A phenylalanine on one of the target's helices sits in the middle of this binding site, with tryptophans and several charged side chains nearby. The target is the Activator of Hsp90 ATPase homologue 1/2-like C-terminal domain-containing protein from the Microgenomates group, and the binder is a nanobody. All structures and binding effects here are computed, not measured.

Target sequence: MRQTYLINSPISKVWKALVDPKQIDAWGGGPSKMSDEVGFKFTLWGSQIFGKNLLVSKHKKLVQEWWSGKDRWDEPSTTTFSLSEENGKTKLELVHENVPEKNAKDINSGWKDFYLGPLKQLLEQK

Starting nanobody, the first lead: QVKLQESGGGLVQPGESLTLSCAVSVRPFRFFNLGWYRQAPGKQREMVASIAVFYIKNYLDSVKGRFTVSRDNTKNTVKLQMNSLKPEDTAIYYCNAQRFEGTIEYDYWGQGTQVTVSS

The two are predicted to dock like this:
Amino acid sequence: MRQTYLINSPISKVWKALVDPKQIDAWGGGPSKMSDEVGFKFTLWGSQIFGKNLLVSKHKKLVQEWWSGKDRWDEPSTTTFSLSEENGKTKLELVHENVPEKNAKDINSGWKDFYLGPLKQLLEQK
Amino acid sequence: QVKLQESGGGLVQPGESLTLSCAVSVRPFRFFNLGWYRQAPGKQREMVASIAVFYIKNYLDSVKGRFTVSRDNTKNTVKLQMNSLKPEDTAIYYCNAQRFEGTIEYDYWGQGTQVTVSS
Repeated sequence: MRQTYLINSPISKVWKALVDPKQIDAWGGGPSKMSDEVGFKFTLWGSQIFGKNLLVSKHKKLVQEWWSGKDRWDEPSTTTFSLSEENGKTKLELVHENVPEKNAKDINSGWKDFYLGPLKQLLEQK
Repeated sequence: QVKLQESGGGLVQPGESLTLSCAVSVRPFRFFNLGWYRQAPGKQREMVASIAVFYIKNYLDSVKGRFTVSRDNTKNTVKLQMNSLKPEDTAIYYCNAQRFEGTIEYDYWGQGTQVTVSS
């Protein structure tokens, strides 16, 4: 699945909202463990979402092995966040691959309703 | 101030369906795990269904395939569709909203709605 967000916030703040536990907790992804390190095993919403950082390119790209619910899936999914600047705003592209078909509709809605929507809302507050 | 208001309970025959609904005023609604619990006379309250972040759902084994939980983050509602009802499903059904924020636990309950399945 693929989603695109245009966020009225600098790329550095959008990046921090993806990798900094304090920012993650602030937009509602907490309790969280996260970092900007390759190989870091992360958790979000306690442990309801978990995985591992596979590639970290500061302010450009974050690739993660990604799980929804322990023991729900036979194999990990892969998330890719790609960031670019566009006229003083940040374009965030999400690609989420290898999601089980039975979960795909819920996971697609979940990105908007629980993760990237709230992230955008937080960063656009004054 | 938090309010949880259940509706949709009633008396039905075995094999019939009911839809329970709960209007939830927690804020922000999307941060909460939502659930339905039930308590039959002389029994402890048990989790029937839950719906969490990314719409992660869990069900009591005895209701799997018959009950479906859903949430509407726009209307701040959680629903329980109960199909193929059995006399053993007779209970008071409670809406629950739960969230952890660090070491702080938020745990809110509705007043309950009666579901009675006659035999």

Numbering runs sequentially along each chain, without an antibody scheme. The central phenylalanine is the target's Phe114, and the nanobody meets it mainly through CDR2.

## Variant 1: R30G and A52P

The binder's Arg30, in CDR1, rests on target Pro118, while its Ala52, in CDR2, grazes target Gln48 and Phe114. Predicted affinity decreases sharply. Gly30 only brushes Phe114, Pro52 meets Gln48, and the binder's Phe31 loses target Trp27. Glycine loosens a backbone and proline constrains it, so either may disturb its loop.

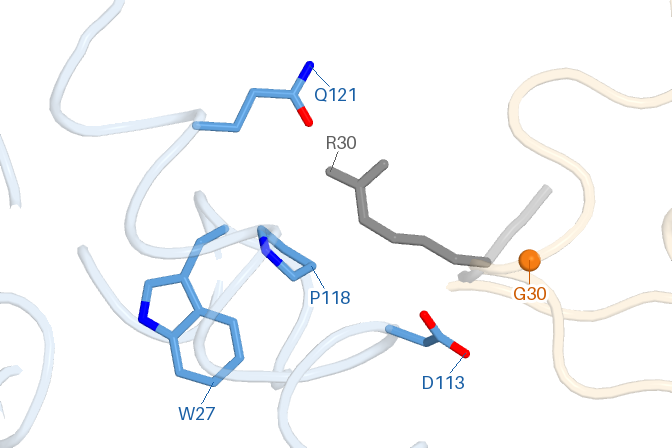
R30G near target Trp27 and Pro118, with the old side chain gray, the new one orange and target residues blue. Throughout, dashed lines are the polar contacts of just the one model drawn; the discussion ignores those that don't recur across predictions.

## Variant 2: I56W and F100I

The binder's Ile56, in CDR2, skims target Gln48, Ile49, Ser68 and Gly69, and its Phe100, in CDR3, skims target Pro31. Computed binding is essentially unchanged. Trp56 reaches the target's Ser68, Lys70 and Ile107, while Ile100 stays peripheral. The added contact brings no net gain.

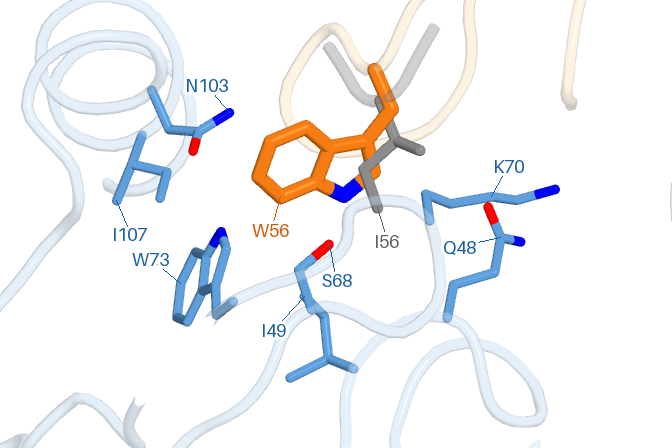
I56W beside target Ser68, Lys70 and Ile107.

## Variant 3: I56E and K57Y

The loosely placed Ile56 changes along with its CDR2 neighbor Lys57, which forms a salt bridge with target Asp106. Computed binding goes down. Glu56 lies against target Lys70, but Tyr57 hardly reaches Asp106. Losing the charge pair may contribute, though neither substitution is tested alone.

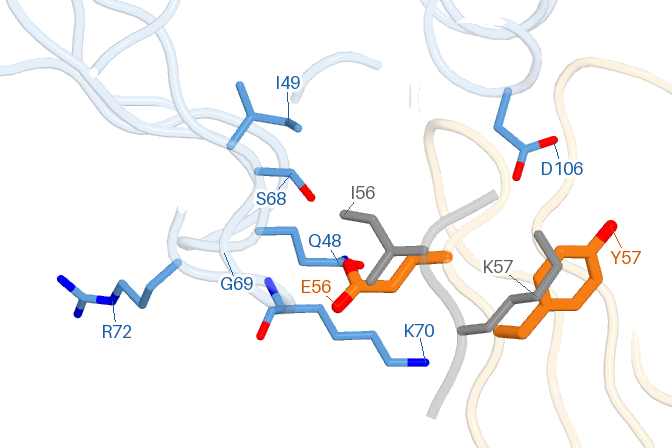
I56E and K57Y with target Lys70 and Asp106.

## Variant 4: I56F

Phenylalanine replaces the binder's Ile56 and its glancing contacts around target Ser68. Predicted affinity increases, and this becomes the current lead. Phe56 settles against the target's Ser68, Lys70, Asp71, Trp73 and Ile107. Its flat ring probably fills space that isoleucine leaves open, perhaps fitting more comfortably than the bulkier tryptophan.

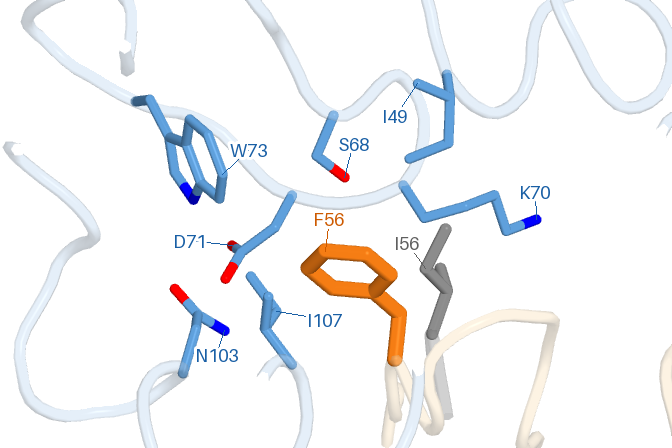
I56F among target Ser68, Lys70, Asp71, Trp73 and Ile107.

## Variant 5: N33E

In CDR1, the binder's Asn33 hydrogen-bonds to target Gln48. With glutamate there, predicted affinity holds steady. Glu33 forms a salt bridge with target Lys70 instead, apparently trading one polar interaction for another of similar worth.

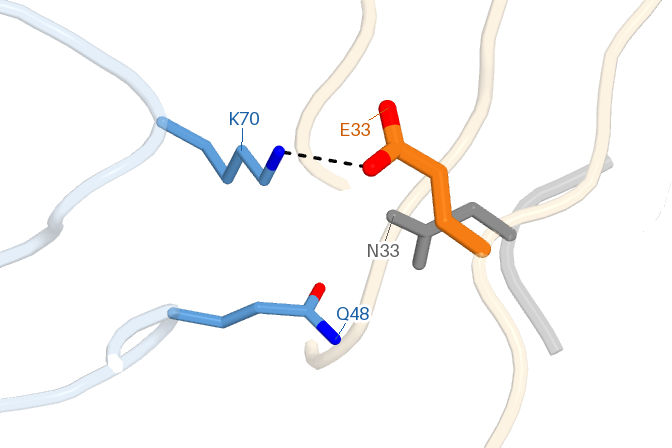
N33E with target Gln48 and Lys70.

## Variant 6: F100Y

This substitution adds a hydroxyl to the binder's Phe100, which makes only faint contact with target Pro31. Computed binding stays level. Tyr100 leans on target Gln48, a contact that seems to add little.

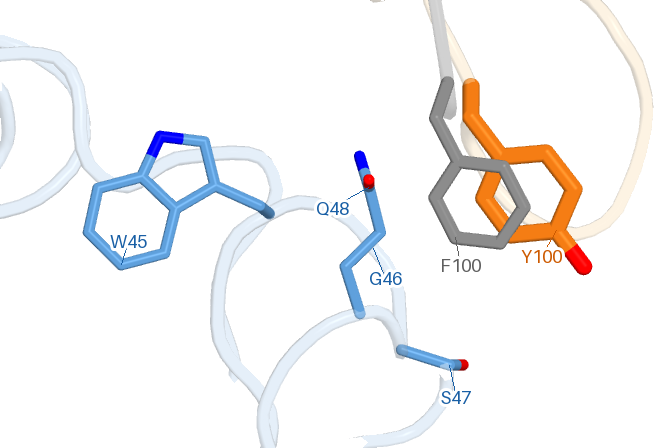
F100Y near target Trp45 and Gln48.

## Variant 7: Y55A and F100S

The binder's Tyr55, in CDR2, lies along target Asp106, Ser109, Gly110, Asp113 and Phe114, hydrogen-bonding to Asp113. It changes together with the peripheral Phe100. Computed binding goes down steeply. Ala55 keeps only Asp106, while Ser100 still grazes target Pro31. Since position 100 has tolerated other substitutions, the missing tyrosine is the likelier cause.

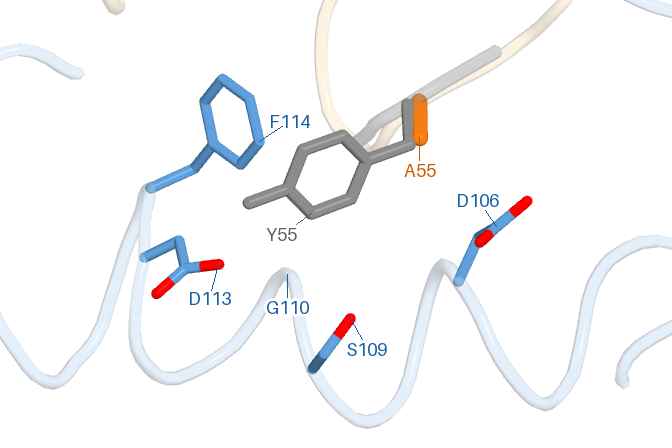
Y55A beside target Asp106, Gly110, Asp113 and Phe114.

## Variant 8: R30S and N33T

In the current lead, Arg30 hydrogen-bonds to the backbone of target Trp27 and touches Phe114 and Pro118, while the binder's Asn33 bonds to target Gln48. Predicted affinity hardly moves. Ser30 finds the backbone of target Gly28, and Thr33 keeps the Gln48 bond. Small polar side chains appear adequate here.

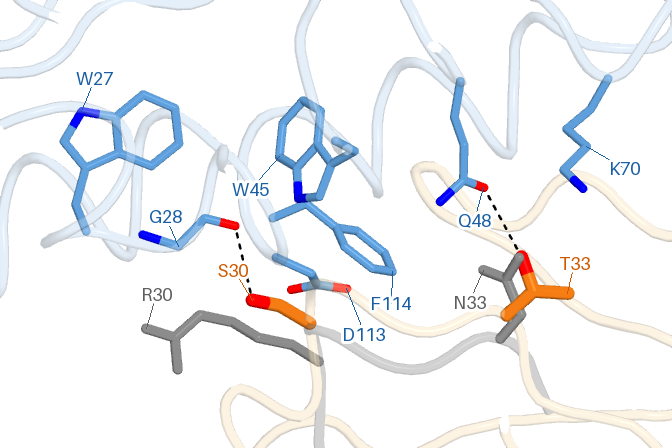
R30S and N33T near target Trp27, Gly28 and Gln48.

## Variant 9: Y55M and K57R

The binder's Tyr55 covers the target helix around Gly110, and its Lys57 pairs with target Asp106. A large decrease in predicted affinity follows, with no reliable placement of the nanobody. Arginine preserves the charge, whereas methionine has neither ring nor hydroxyl, so suspicion falls mainly on Y55M.

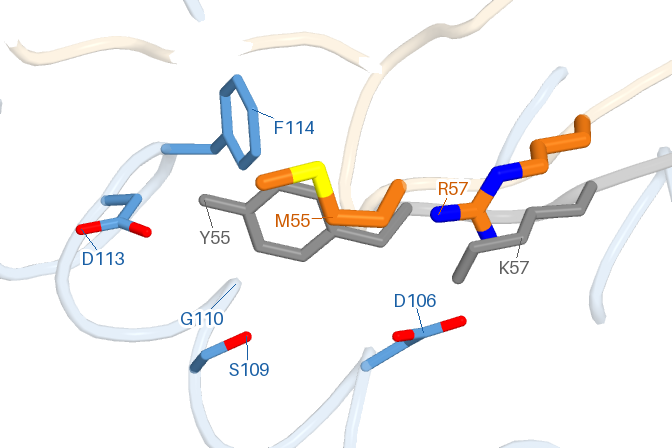
Y55M and K57R with target Asp106, Asp113 and Phe114.

## Variant 10: F29L and F31I

Both substitutions are in CDR1, where Phe29 has no consistent target contact and Phe31 rests on target Gly28. Computed binding goes up, and the pair joins Phe56 in the current lead. Leu29 still makes no lasting contact, and Ile31 still rests on Gly28. The contacts do not explain the gain, and neither substitution can be credited alone.

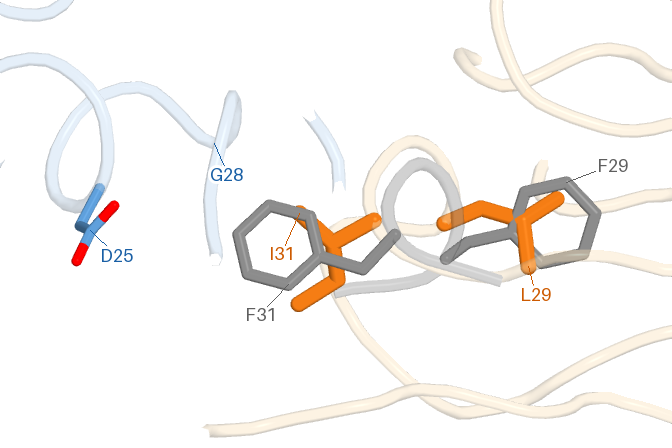
F29L and F31I near target Asp25 and Gly28.

## Variant 11: V53W

The binder's Val53, in CDR2, nestles against target Trp45, Gln48 and Phe114. With tryptophan, predicted affinity decreases. Trp53 has the same partners, but the binder's Arg30 and Asn33 lose their hydrogen bonds, and its Ile31 leaves target Gly28. The large ring probably shifts the nanobody enough to loosen CDR1.

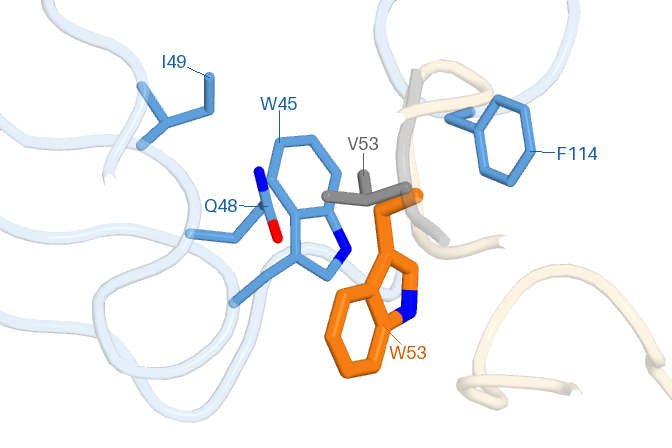
V53W among target Trp45, Gln48 and Phe114.

## Variant 12: F54G and F56I

The binder's Phe54, in CDR2, sits among target Trp45, Trp66, Ile107, Gly110, Trp111, Phe114 and Tyr115. Its Phe56 occupies the neighboring patch by target Lys70 and Trp73. Computed binding goes down drastically, and no dependable binding geometry emerges. The starting design docks with Ile56, so emptying the aromatic pocket around Phe54 is probably the greater loss.

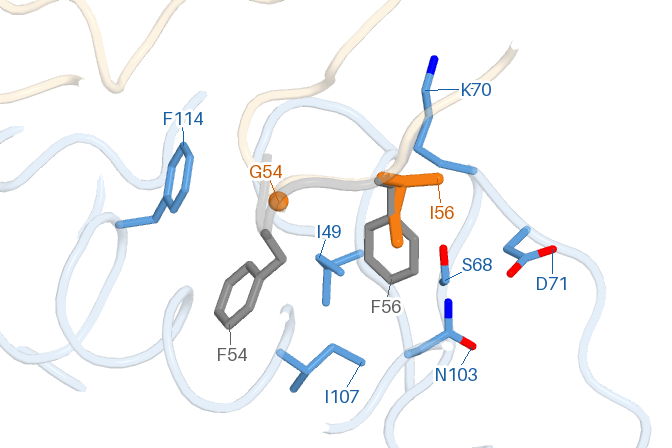
F54G and F56I, laid onto the earlier design's pose, near target Lys70, Ile107 and Phe114.

## Variant 13: R30S and F56L

The binder's Arg30 bonds to the backbone of target Trp27, and its Phe56 spans the patch from target Ser68 to Trp73, plus Ile107. Predicted affinity decreases markedly. Ser30 touches Phe114, while Leu56 contacts target Asn103 and Ile107 but loses the rest of the patch. Because variant 8 tolerates R30S, the lost ring is the stronger suspect.

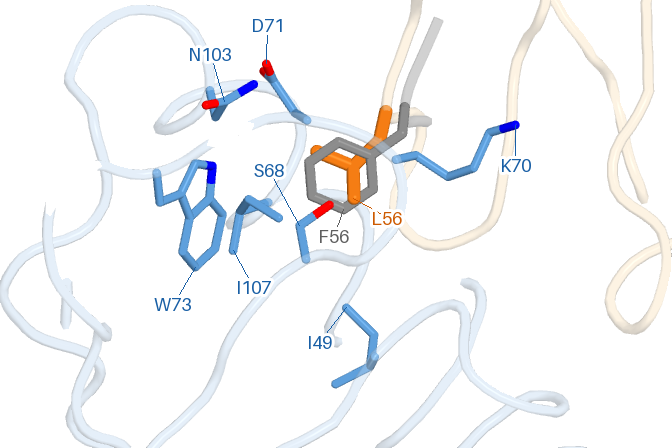
F56L near target Lys70, Trp73, Asn103 and Ile107.

## Variant 14: F54Y and F56Y

Each binder ring gains a hydroxyl: Phe54 in the target's aromatic pocket, and Phe56 beside target Lys70 and Trp73. Computed binding goes down heavily, leaving the docking uncertain. A buried hydroxyl needs room and a hydrogen-bond partner, and the pocket may offer neither, though either substitution could be responsible.

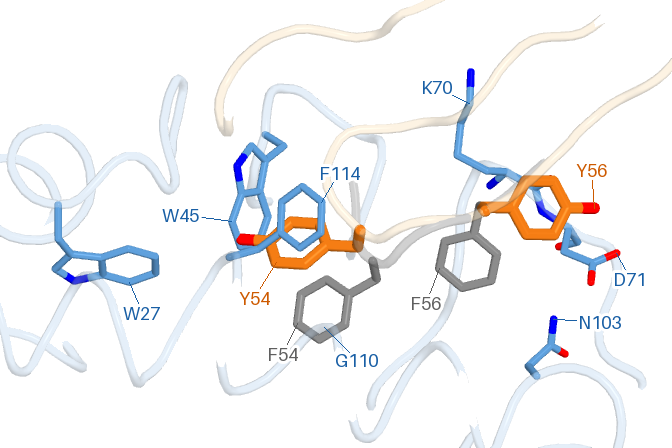
F54Y and F56Y, laid onto the earlier design's pose, near target Trp45, Lys70 and Phe114.

## Variant 15: Y55Q

Glutamine replaces the binder's Tyr55, which lies over target Gly110 and bonds to Asp113. The decrease in predicted affinity is large. Gln55 touches target Asp106 and Phe114 and hydrogen-bonds to Ser109, but loses Gly110 and Asp113. Glycine leaves a flat spot on a helix, which a ring probably covers better than a flexible chain can.

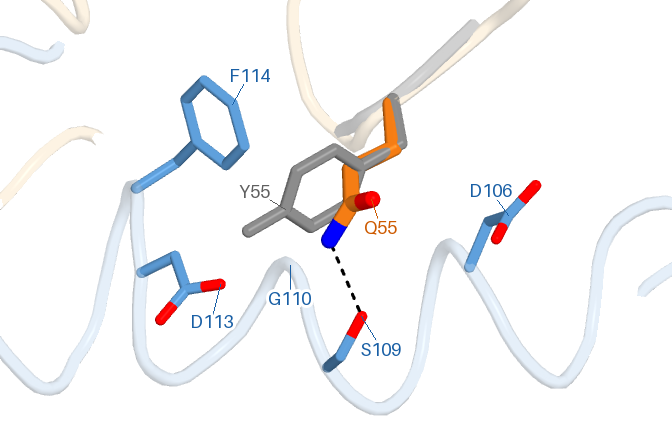
Y55Q beside target Ser109, Gly110 and Asp113.

## Variant 16: V53P and F54V

The binder's Val53 and Phe54 both touch target Trp45 and Phe114, with Phe54 reaching on to Trp66 and Trp111. Computed binding goes far down, and the complex cannot be modelled with confidence. Valine is probably too short for the pocket, and proline may also distort CDR2.

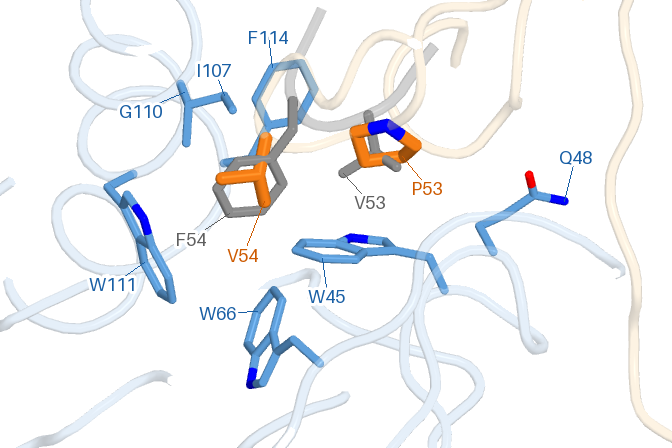
V53P and F54V near target Trp45, Trp66, Trp111 and Phe114.

## Variant 17: F54Q

Here the binder's Phe54, surrounded by the target's aromatic rings, changes alone. Predicted affinity decreases greatly, and the nanobody finds no convincing position. This isolates the importance of Phe54: a polar amide is likely costly to bury among hydrophobic side chains.

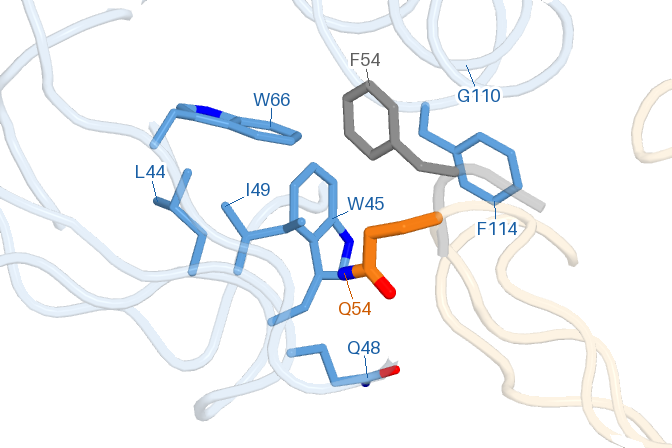
F54Q, laid onto the earlier design's pose, near target Trp45, Trp66 and Phe114.

## Variant 18: V53M and F56I

The binder's Val53 contacts target Trp45, Gln48 and Phe114, while its Phe56 lies against the Lys70 and Trp73 patch. Computed binding goes down. Met53 keeps Trp45 and Phe114, but Ile56 rests only on Gln48. Reversing the substitution from variant 4 could explain the decline, so methionine's own effect is unclear.

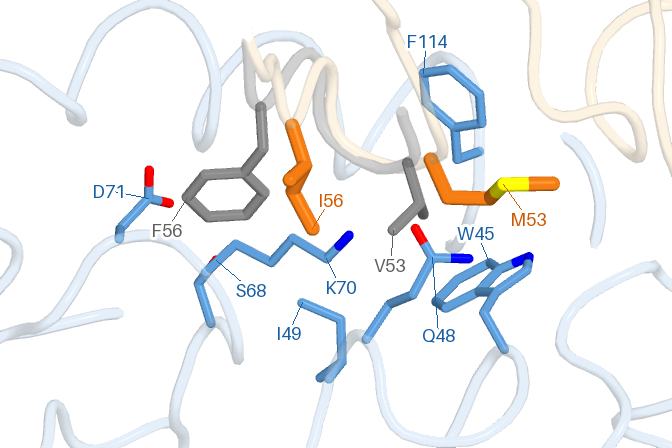
V53M and F56I with target Trp45, Gln48, Lys70 and Phe114.

## The final design

The best design overall is variant 10, carrying F29L, F31I and I56F. Its predicted affinity is higher than the starting nanobody's, and its interface is modelled with confidence.

Final sequence: QVKLQESGGGLVQPGESLTLSCAVSVRPLRIFNLGWYRQAPGKQREMVASIAVFYFKNYLDSVKGRFTVSRDNTKNTVKLQMNSLKPEDTAIYYCNAQRFEGTIEYDYWGQGTQVTVSS

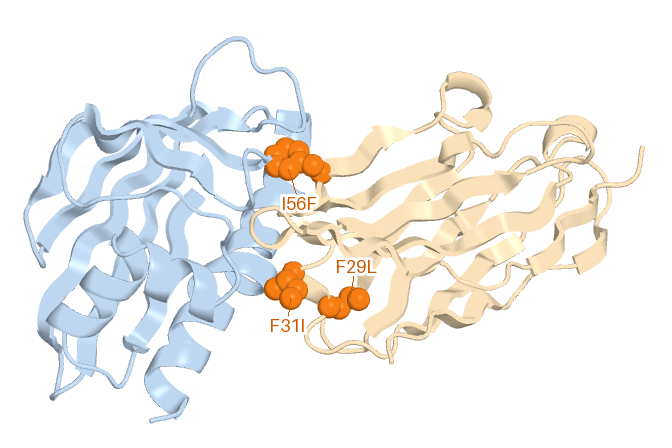
The whole final complex, with the target pale blue, the binder pale orange and side chains that differ from the start as orange spheres.

## What this target wants

The predictions favor a binder whose CDR2 presents a row of aromatic side chains. Phe54 fills the hydrophobic pocket lined by the target's Trp45, Trp66, Trp111, Phe114 and Tyr115. The binder's Tyr55 covers the helix at target Gly110 and bonds to Asp113, and its Phe56 fills the patch by target Lys70, Trp73 and Ile107. Flanking them, the predictions support a compact Val53 and, less firmly, Lys57 paired with target Asp106.

The edges are more forgiving. Binder positions 30 and 33 can accept other polar side chains, position 100 seems to matter little, and Leu29 with Ile31 is favored as a pair.

The substitutions to avoid, by these predictions, are those that shrink Phe54 or make it polar, remove the ring at 55 or 56, or put tryptophan at 53. Glycine and proline in the contacting loops also deserve caution, although they appear only in paired substitutions.